Side-chain swaps in a nanobody against UPF0235 protein EOP61_35650

The target was UPF0235 protein EOP61_35650 from Sphingomonadales.

Target sequence: MTAWSIVPDGITLAVRASPKAGRDWLTVKLTAAPSDGAANHALVRLLARSLGVAKRDVTLASGATSRLKRLHISGDPATLAAALTRITEGKA

Starting nanobody, numbered sequentially along the chain: QVQLVETGGGLVQPGGSLKLSCAASGSYDRIVASGWYRQAPGKQRELVATMNSLGNTYSEDSVKGRFTISRDNAKNTVYLQMNSLKPEDTAVYYCNAIIRGSGLEEYWGQGTQVTVSS

Backbone model:
Amino acid sequence: MTAWSIVPDGITLAVRASPKAGRDWLTVKLTAAPSDGAANHALVRLLARSLGVAKRDVTLASGATSRLKRLHISGDPATLAAALTRITEGKA
Amino acid sequence: QVQLVETGGGLVQPGGSLKLSCAASGSYDRIVASGWYRQAPGKQRELVATMNSLGNTYSEDSVKGRFTISRDNAKNTVYLQMNSLKPEDTAVYYCNAIIRGSGLEEYWGQGTQVTVSS
């Protein structure tokens, strides 16, 4: 089971914004942010840069005030899935 | 656990060039993305150029053709070659990296001042 699923216009990605990793989640550790909005903006920026997509292609689908978030990433699903595999591959 | 150290900033005349360096040190699995941001006085910090481990690069429109991001993997160092510098490029330049450890985490350097002035 992986943290992402293919959808018609891209992928959906399950993210845990905390210091602890979940089995079905990609863990992202954010610097302490002054608000949930700033934390969410930082998360979107981080993922866009990691995947090589524009910020506008990364949107928060759920979990705006939660550590457990889901994002939609617009783009070619196969390309995005390969990028995510490269980012998570070989994880210790 | 991870430190980013910038060098190469300074004072330069309009039309001149500078090359910024950012070396990563410490314990980590891999660098997923590296980039440069800048912040001019009274302005918000903005992305200048970024490069990820997949080979994707991006540069802000105002610096395209003038600034080039590159990487030396053997030295864990990322560079920003800055050519045809303008007074509008005056800012503190920050190195940034997204690094994989127990999760993805963003790290920032201390910043290096670039001043373009006659």

Every structure and outcome here reflects how a prediction saw the interface, and none was measured at the bench.

1. The first swap was Y58→R in the binder's CDR2, where the tyrosine had no consistent contact with the target. Predicted affinity increased over the starting design, and the variant became the current lead. R58 hydrogen-bonded to the backbone of target G52, while binder N52 settled against target L51 and G52. These additions probably outweighed the contacts lost at binder T50 and L54.

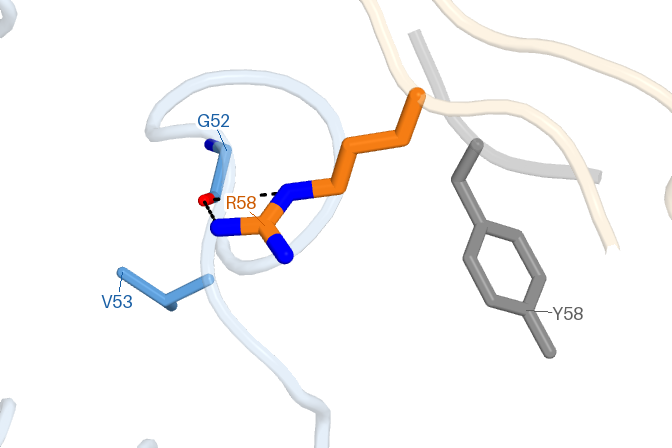
Y58→R beside target G52 and V53, with the old side chain in gray, the new one in orange and the target residues in blue. Only one of the repeated predictions is pictured each time, with dashes for its possible hydrogen bonds; the text follows the consensus of the predictions, so the two can differ.

2. I98→K changed a CDR3 isoleucine that rested against target L46 and R49. The variant ranked far worse, and I98 stayed. The calculation could not place the binder reliably, but a lysine here would plausibly spoil a hydrophobic contact and bring positive charge to a helix already carrying target R45 and R49.

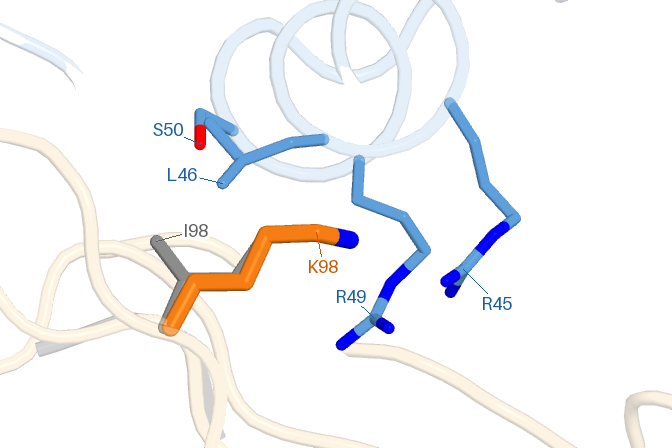
I98→K laid onto the earlier design's pose, with target R45, L46, R49 and S50.

3. In D29→W + G103→I, the CDR1 aspartate had only grazed target K91, and the CDR3 glycine had brushed target T27 and K29. The pair came out behind in the prediction and was dropped. I103 packed against target T27 and K29, but W29 found no lasting partner, and binder V32, S53 and R100 each lost a contact. The added bulk may have disturbed the neighboring loops, though neither swap could be blamed separately.

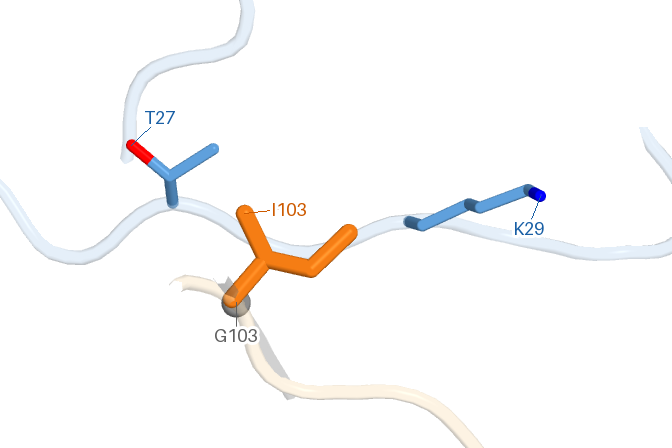
G103→I next to target T27 and K29.

4. S53→D replaced a CDR2 serine that hydrogen-bonded to the target backbone at S50 and A83 and lay against target R86 and I87. Predicted affinity was essentially unchanged, so the current lead stood. D53 formed a salt bridge with target R86 but gave up the serine's hydrogen bonds, which looked like an even trade.

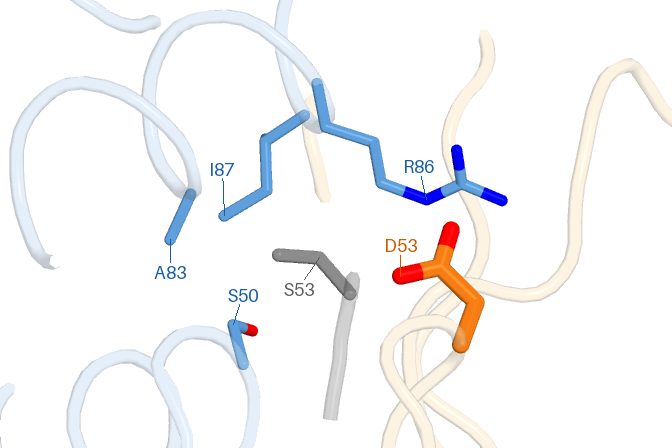
S53→D among target S50, A83, R86 and I87.

5. S53→L + N56→T altered the same serine along with a CDR2 asparagine that had no stable target contact in the current lead. The calculation favored the pair, and both swaps were carried forward. L53 packed against target R86 and I87, and T56 against target G52, while binder A33 and T50 engaged target R49. Leucine may have suited the nonpolar surface offered by an isoleucine and an arginine's stem, but its contribution could not be separated from the threonine's.

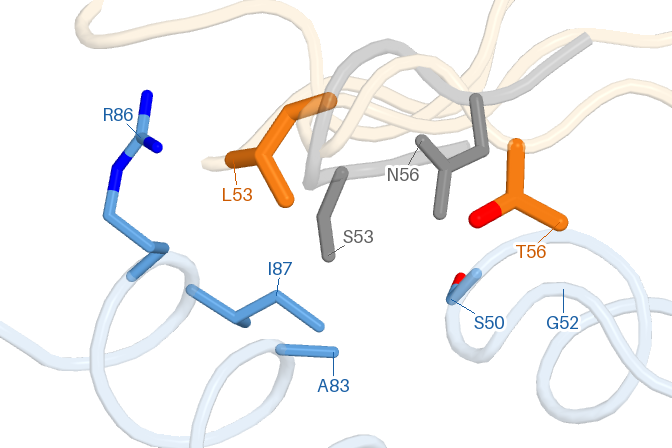
S53→L + N56→T with target S50, G52, A83, R86 and I87.

6. Next came R100→M in CDR3, where the arginine hydrogen-bonded to the backbone of target I87, T88 and E89. Predicted affinity was higher, and this became the current lead. M100 lay against target I87, binder R30 moved onto the same residue, and binder L104 picked up target V28. Exposed hydrogen bonds compete with water, so covering a hydrophobic side chain may have been worth more than keeping them.

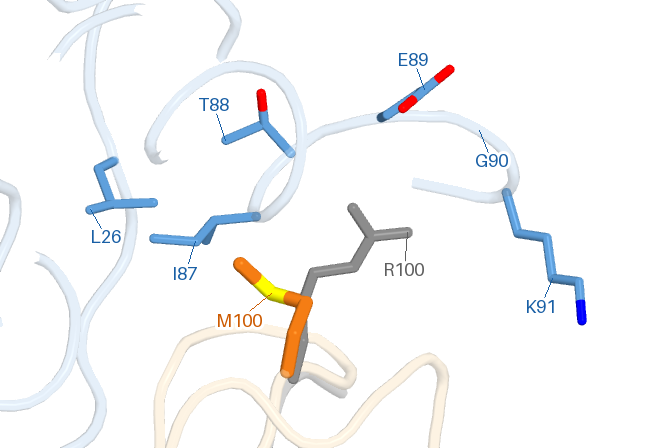
R100→M near target L26 and the stretch from I87 to K91.

7. S34→A removed the hydroxyl from a CDR1 serine in marginal contact with target R49. It ranked worse and was not kept. Alanine touched the arginine just as lightly, but binder A33 and T50 lost their hold on it, and binder N52 lost its hydrogen bond to the backbone of target S50. The serine's role may therefore have been to position its neighbors.

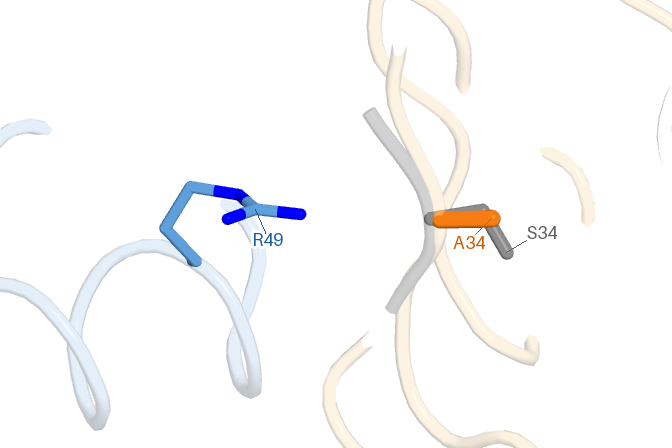
S34→A beside target R49.

8. D29→S + E106→L changed the aspartate at the edge of target K91 and a CDR3 glutamate that formed salt bridges with target R45 and R49. Predicted affinity decreased, and the current lead was retained. S29 only skimmed target G90, L106 scarcely reached target L46 and R49, and the contacts lost in round 7 disappeared again. The missing salt bridges were the likeliest cause, although this round did not isolate them.

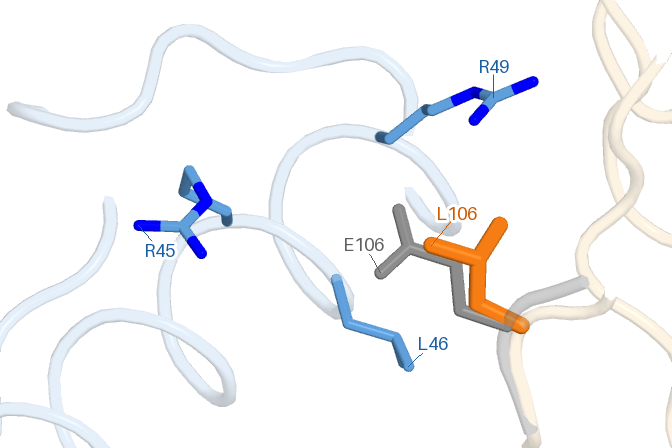
E106→L with target R45, L46 and R49.

9. L104→I involved a CDR3 leucine that nestled among target L26, V28, L46 and I87 while its backbone hydrogen-bonded to that of target T27 and K29. The isomer was disfavored by the calculation, so leucine stayed. I104 preserved the backbone pairing and most of the packing but lost target V28, and binder A33 came off target R49. Branching closer to the backbone apparently fitted this pocket less well.

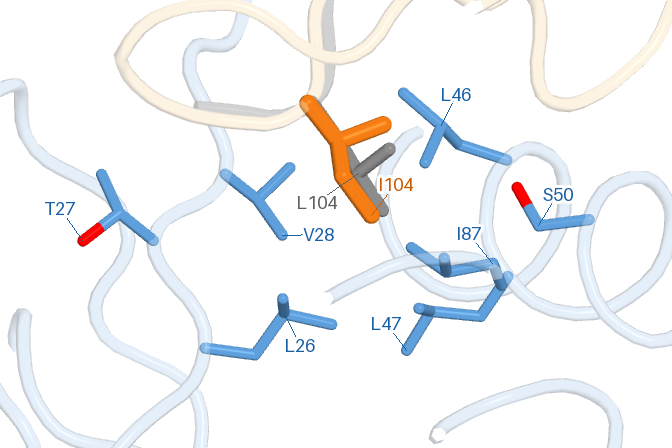
L104→I among target L26, T27, V28, L46, L47, S50 and I87.

10. R58→L returned to the CDR2 arginine, which by now lay against target V53 and A54, close to the like charge of target R56. The variant ranked about level with the current lead, and R58 remained. L58 contacted only target V53, so relief from charge repulsion may have offset the reduced packing.

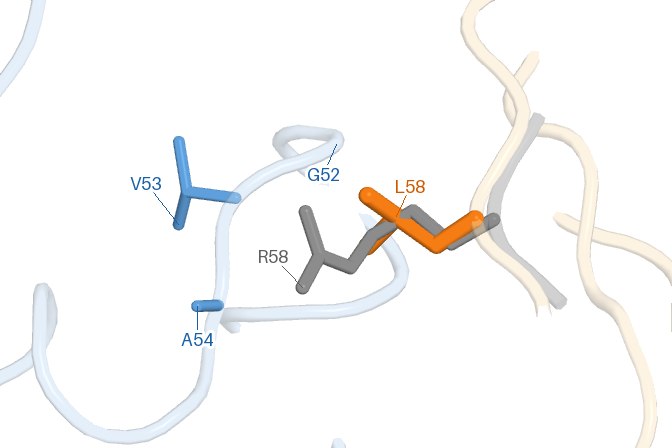
R58→L alongside target G52, V53 and A54.

11. D29→L was a single swap of the CDR1 aspartate that grazed target K91. Predicted affinity was lower, and the swap was discarded. L29 had no persistent contact, binder R30 moved a hydrogen bond from the backbone of target I87 to that of R86, and binder A33 and N52 lost contacts. The aspartate may have helped shape CDR1, since its own slight contact did not explain the result.

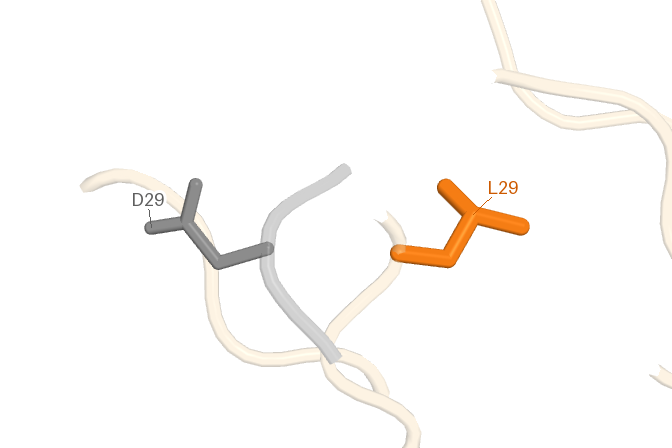
D29→L with the old binder laid onto the new pose and no target residue close enough to draw.

12. D29→Y + N96→W paired another change at that aspartate with one at a CDR3 asparagine that hydrogen-bonded to target R49. This design came out far behind in the prediction and was set aside. Y29 only brushed target A92. W96 packed against target R49 without the hydrogen bond, and that arginine lost binder A33 and T50 while gaining framework Y37. The large ring may have disrupted the arginine's polar surroundings, though the tyrosine could also have contributed.

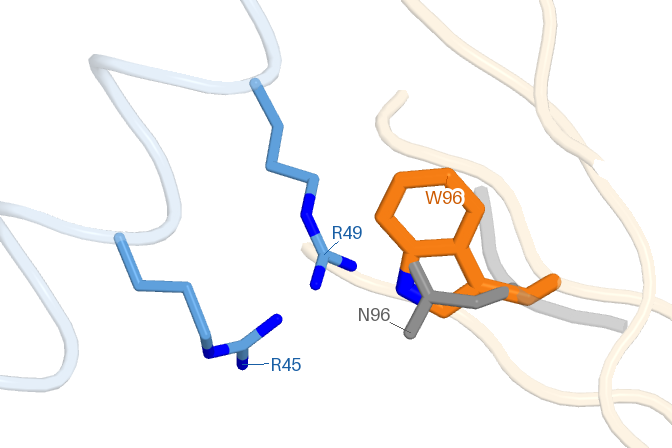
N96→W near target R45 and R49.

13. N96→S + L104→K altered the same partner of target R49 together with the leucine seated among target L26, V28, L46 and I87. Predicted affinity decreased sharply, and neither swap was kept. No dependable binding pose emerged. Putting a charge into a hydrophobic pocket was probably costly, and the shorter serine may also have fallen short of the arginine.

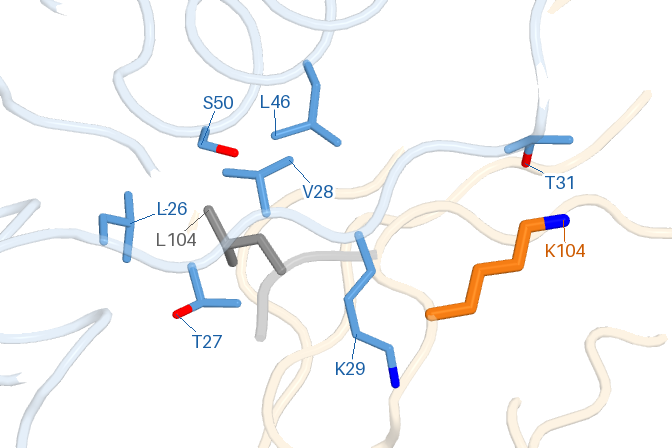
L104→K laid onto the earlier design's pose, with target residues including L26, V28, K29 and L46.

14. L104→G removed that leucine's side chain from the same pocket, with no accompanying swap. The calculation strongly disfavored it, leaving the current lead in place. G104 made only glancing contact with target K29 and L46, the backbone pairing was gone, and binder S102 and E105 lost contacts with target K29. This suggested that the leucine both filled the pocket and held the surrounding stretch of CDR3 against the target.

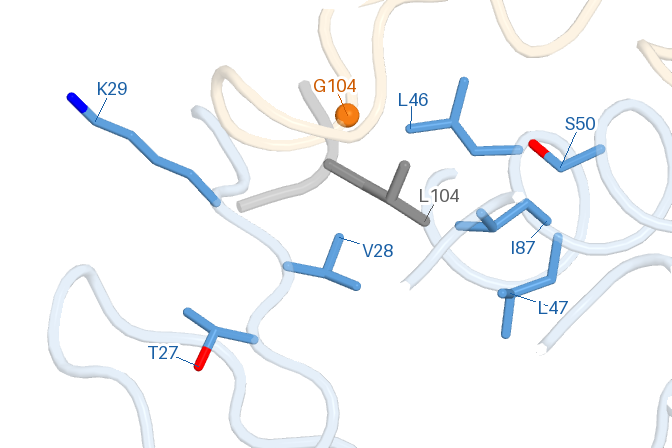
L104→G amid target T27, V28, K29, L46, L47, S50 and I87.

15. I98→P + E106→T replaced the isoleucine lying on target L46 and R49 and the glutamate paired with target R45 and R49. Predicted affinity was much lower, and both swaps were dropped. The binder's placement was too uncertain for contacts to be read. Proline could have distorted CDR3 and threonine could not supply the negative charge, but their shares of the loss were unknown.

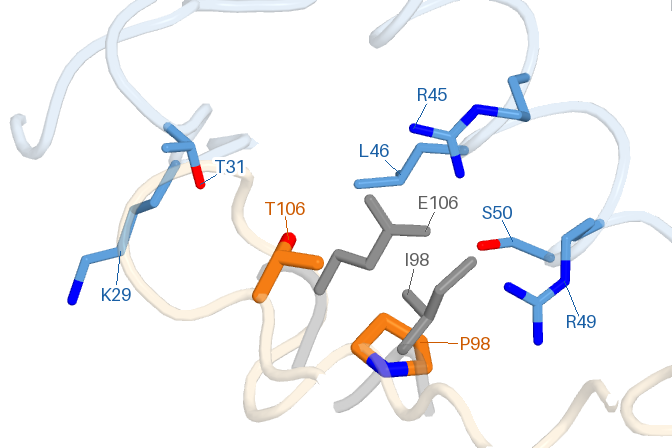
I98→P + E106→T laid onto the earlier design's pose, with target residues including R45, L46, R49 and S50.

16. N96→E put an acid in place of the asparagine that hydrogen-bonded to target R49. The variant ranked worse, so N96 stayed. E96 did form a salt bridge with the arginine, which also gained hydrogen bonds to binder S34 and Y37. However, binder T50 and N52 lost their hydrogen bonds, and binder L54 left target A83. The longer, charged side chain seemed to have rearranged the site at CDR2's expense.

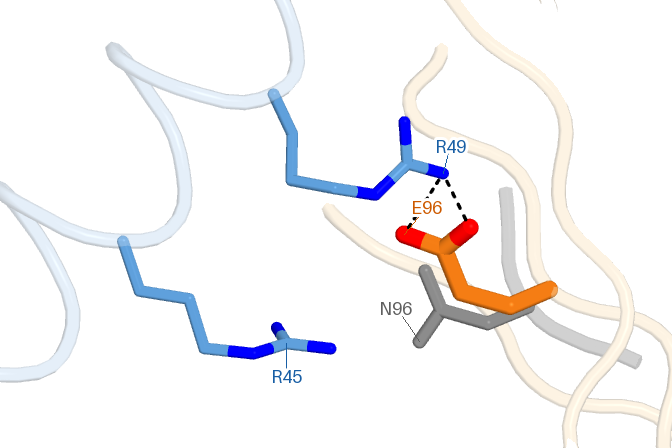
N96→E beside target R45 and R49.

17. E106→L, this time alone, replaced the glutamate bridging target R45 and R49. It fell far behind the current lead in the prediction and was not adopted. L106 hardly touched target L46 and R49, and binder A33, T50 and N52 again lost contacts, supporting the idea that the salt bridges steadied this region. The contacts did not clearly explain why the loss had been milder alongside D29→S in round 8.

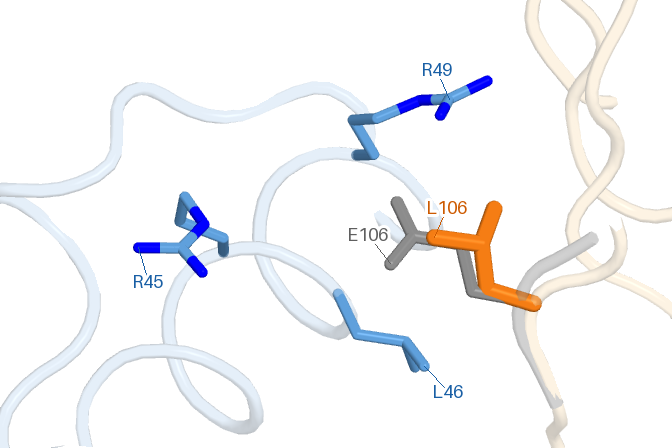
E106→L next to target R45, L46 and R49.

18. S102→N exchanged a CDR3 serine that hydrogen-bonded to target K29. Predicted affinity held about steady, and the serine was retained. N102 only brushed target T27 and K29, so the hydrogen bond had probably contributed little.

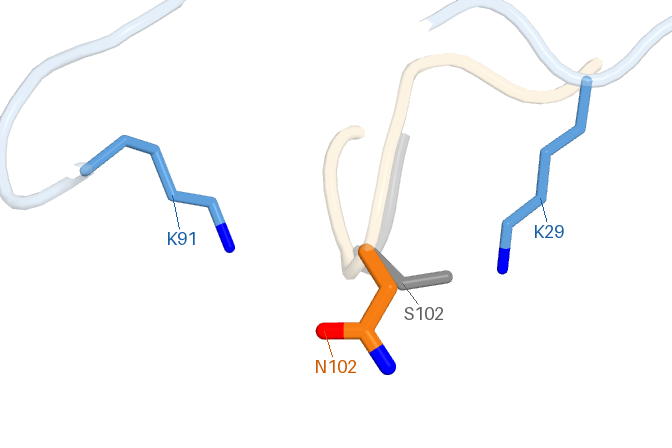
S102→N with target K29 and K91.

The best design was the one from round 6, carrying S53→L + N56→T + Y58→R + R100→M. It ranked far better than the starting nanobody, and its interface was predicted with confidence.

Final sequence: QVQLVETGGGLVQPGGSLKLSCAASGSYDRIVASGWYRQAPGKQRELVATMNLLGTTRSEDSVKGRFTISRDNAKNTVYLQMNSLKPEDTAVYYCNAIIMGSGLEEYWGQGTQVTVSS

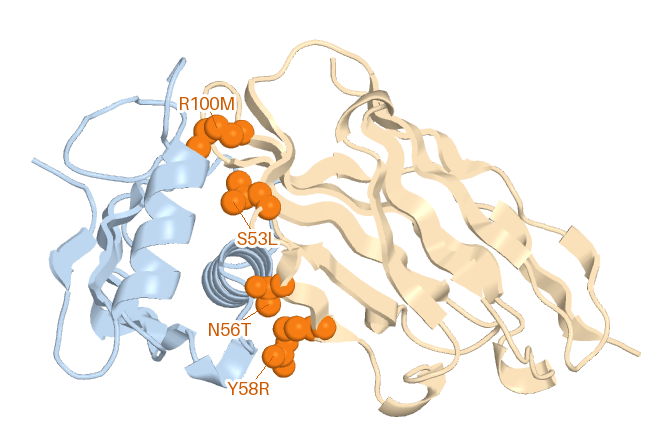
The final complex, with the target in pale blue, the binder in pale orange and the side chains that differ from the start as orange spheres.

Overall, the predictions favored a binder that filled the target's hydrophobic pocket and complemented its helical arginines. The pocket formed by target L26, V28, L46 and I87 preferred leucine at binder position 104, where even isoleucine fell short. Target R45 and R49 were best served by the negative charge of binder E106, with hydrophobic I98 and the small, neutral, polar N96, T50 and S34 around the latter arginine.

Predicted gains came from methionine at binder position 100 and from L53 together with T56, with both M100 and L53 lying on target I87. Arginine also did better than tyrosine at binder position 58, although leucine served about as well, and position 102 tolerated asparagine. The predictions argued against lysine at the hydrophobic CDR3 contacts, emptying the pocket, removing the charge of E106 or enlarging N96. Every variant lacking binder D29 also ranked worse, though only one changed it alone. A new salt bridge or added packing was no guarantee of higher predicted affinity when neighboring contacts were lost in exchange.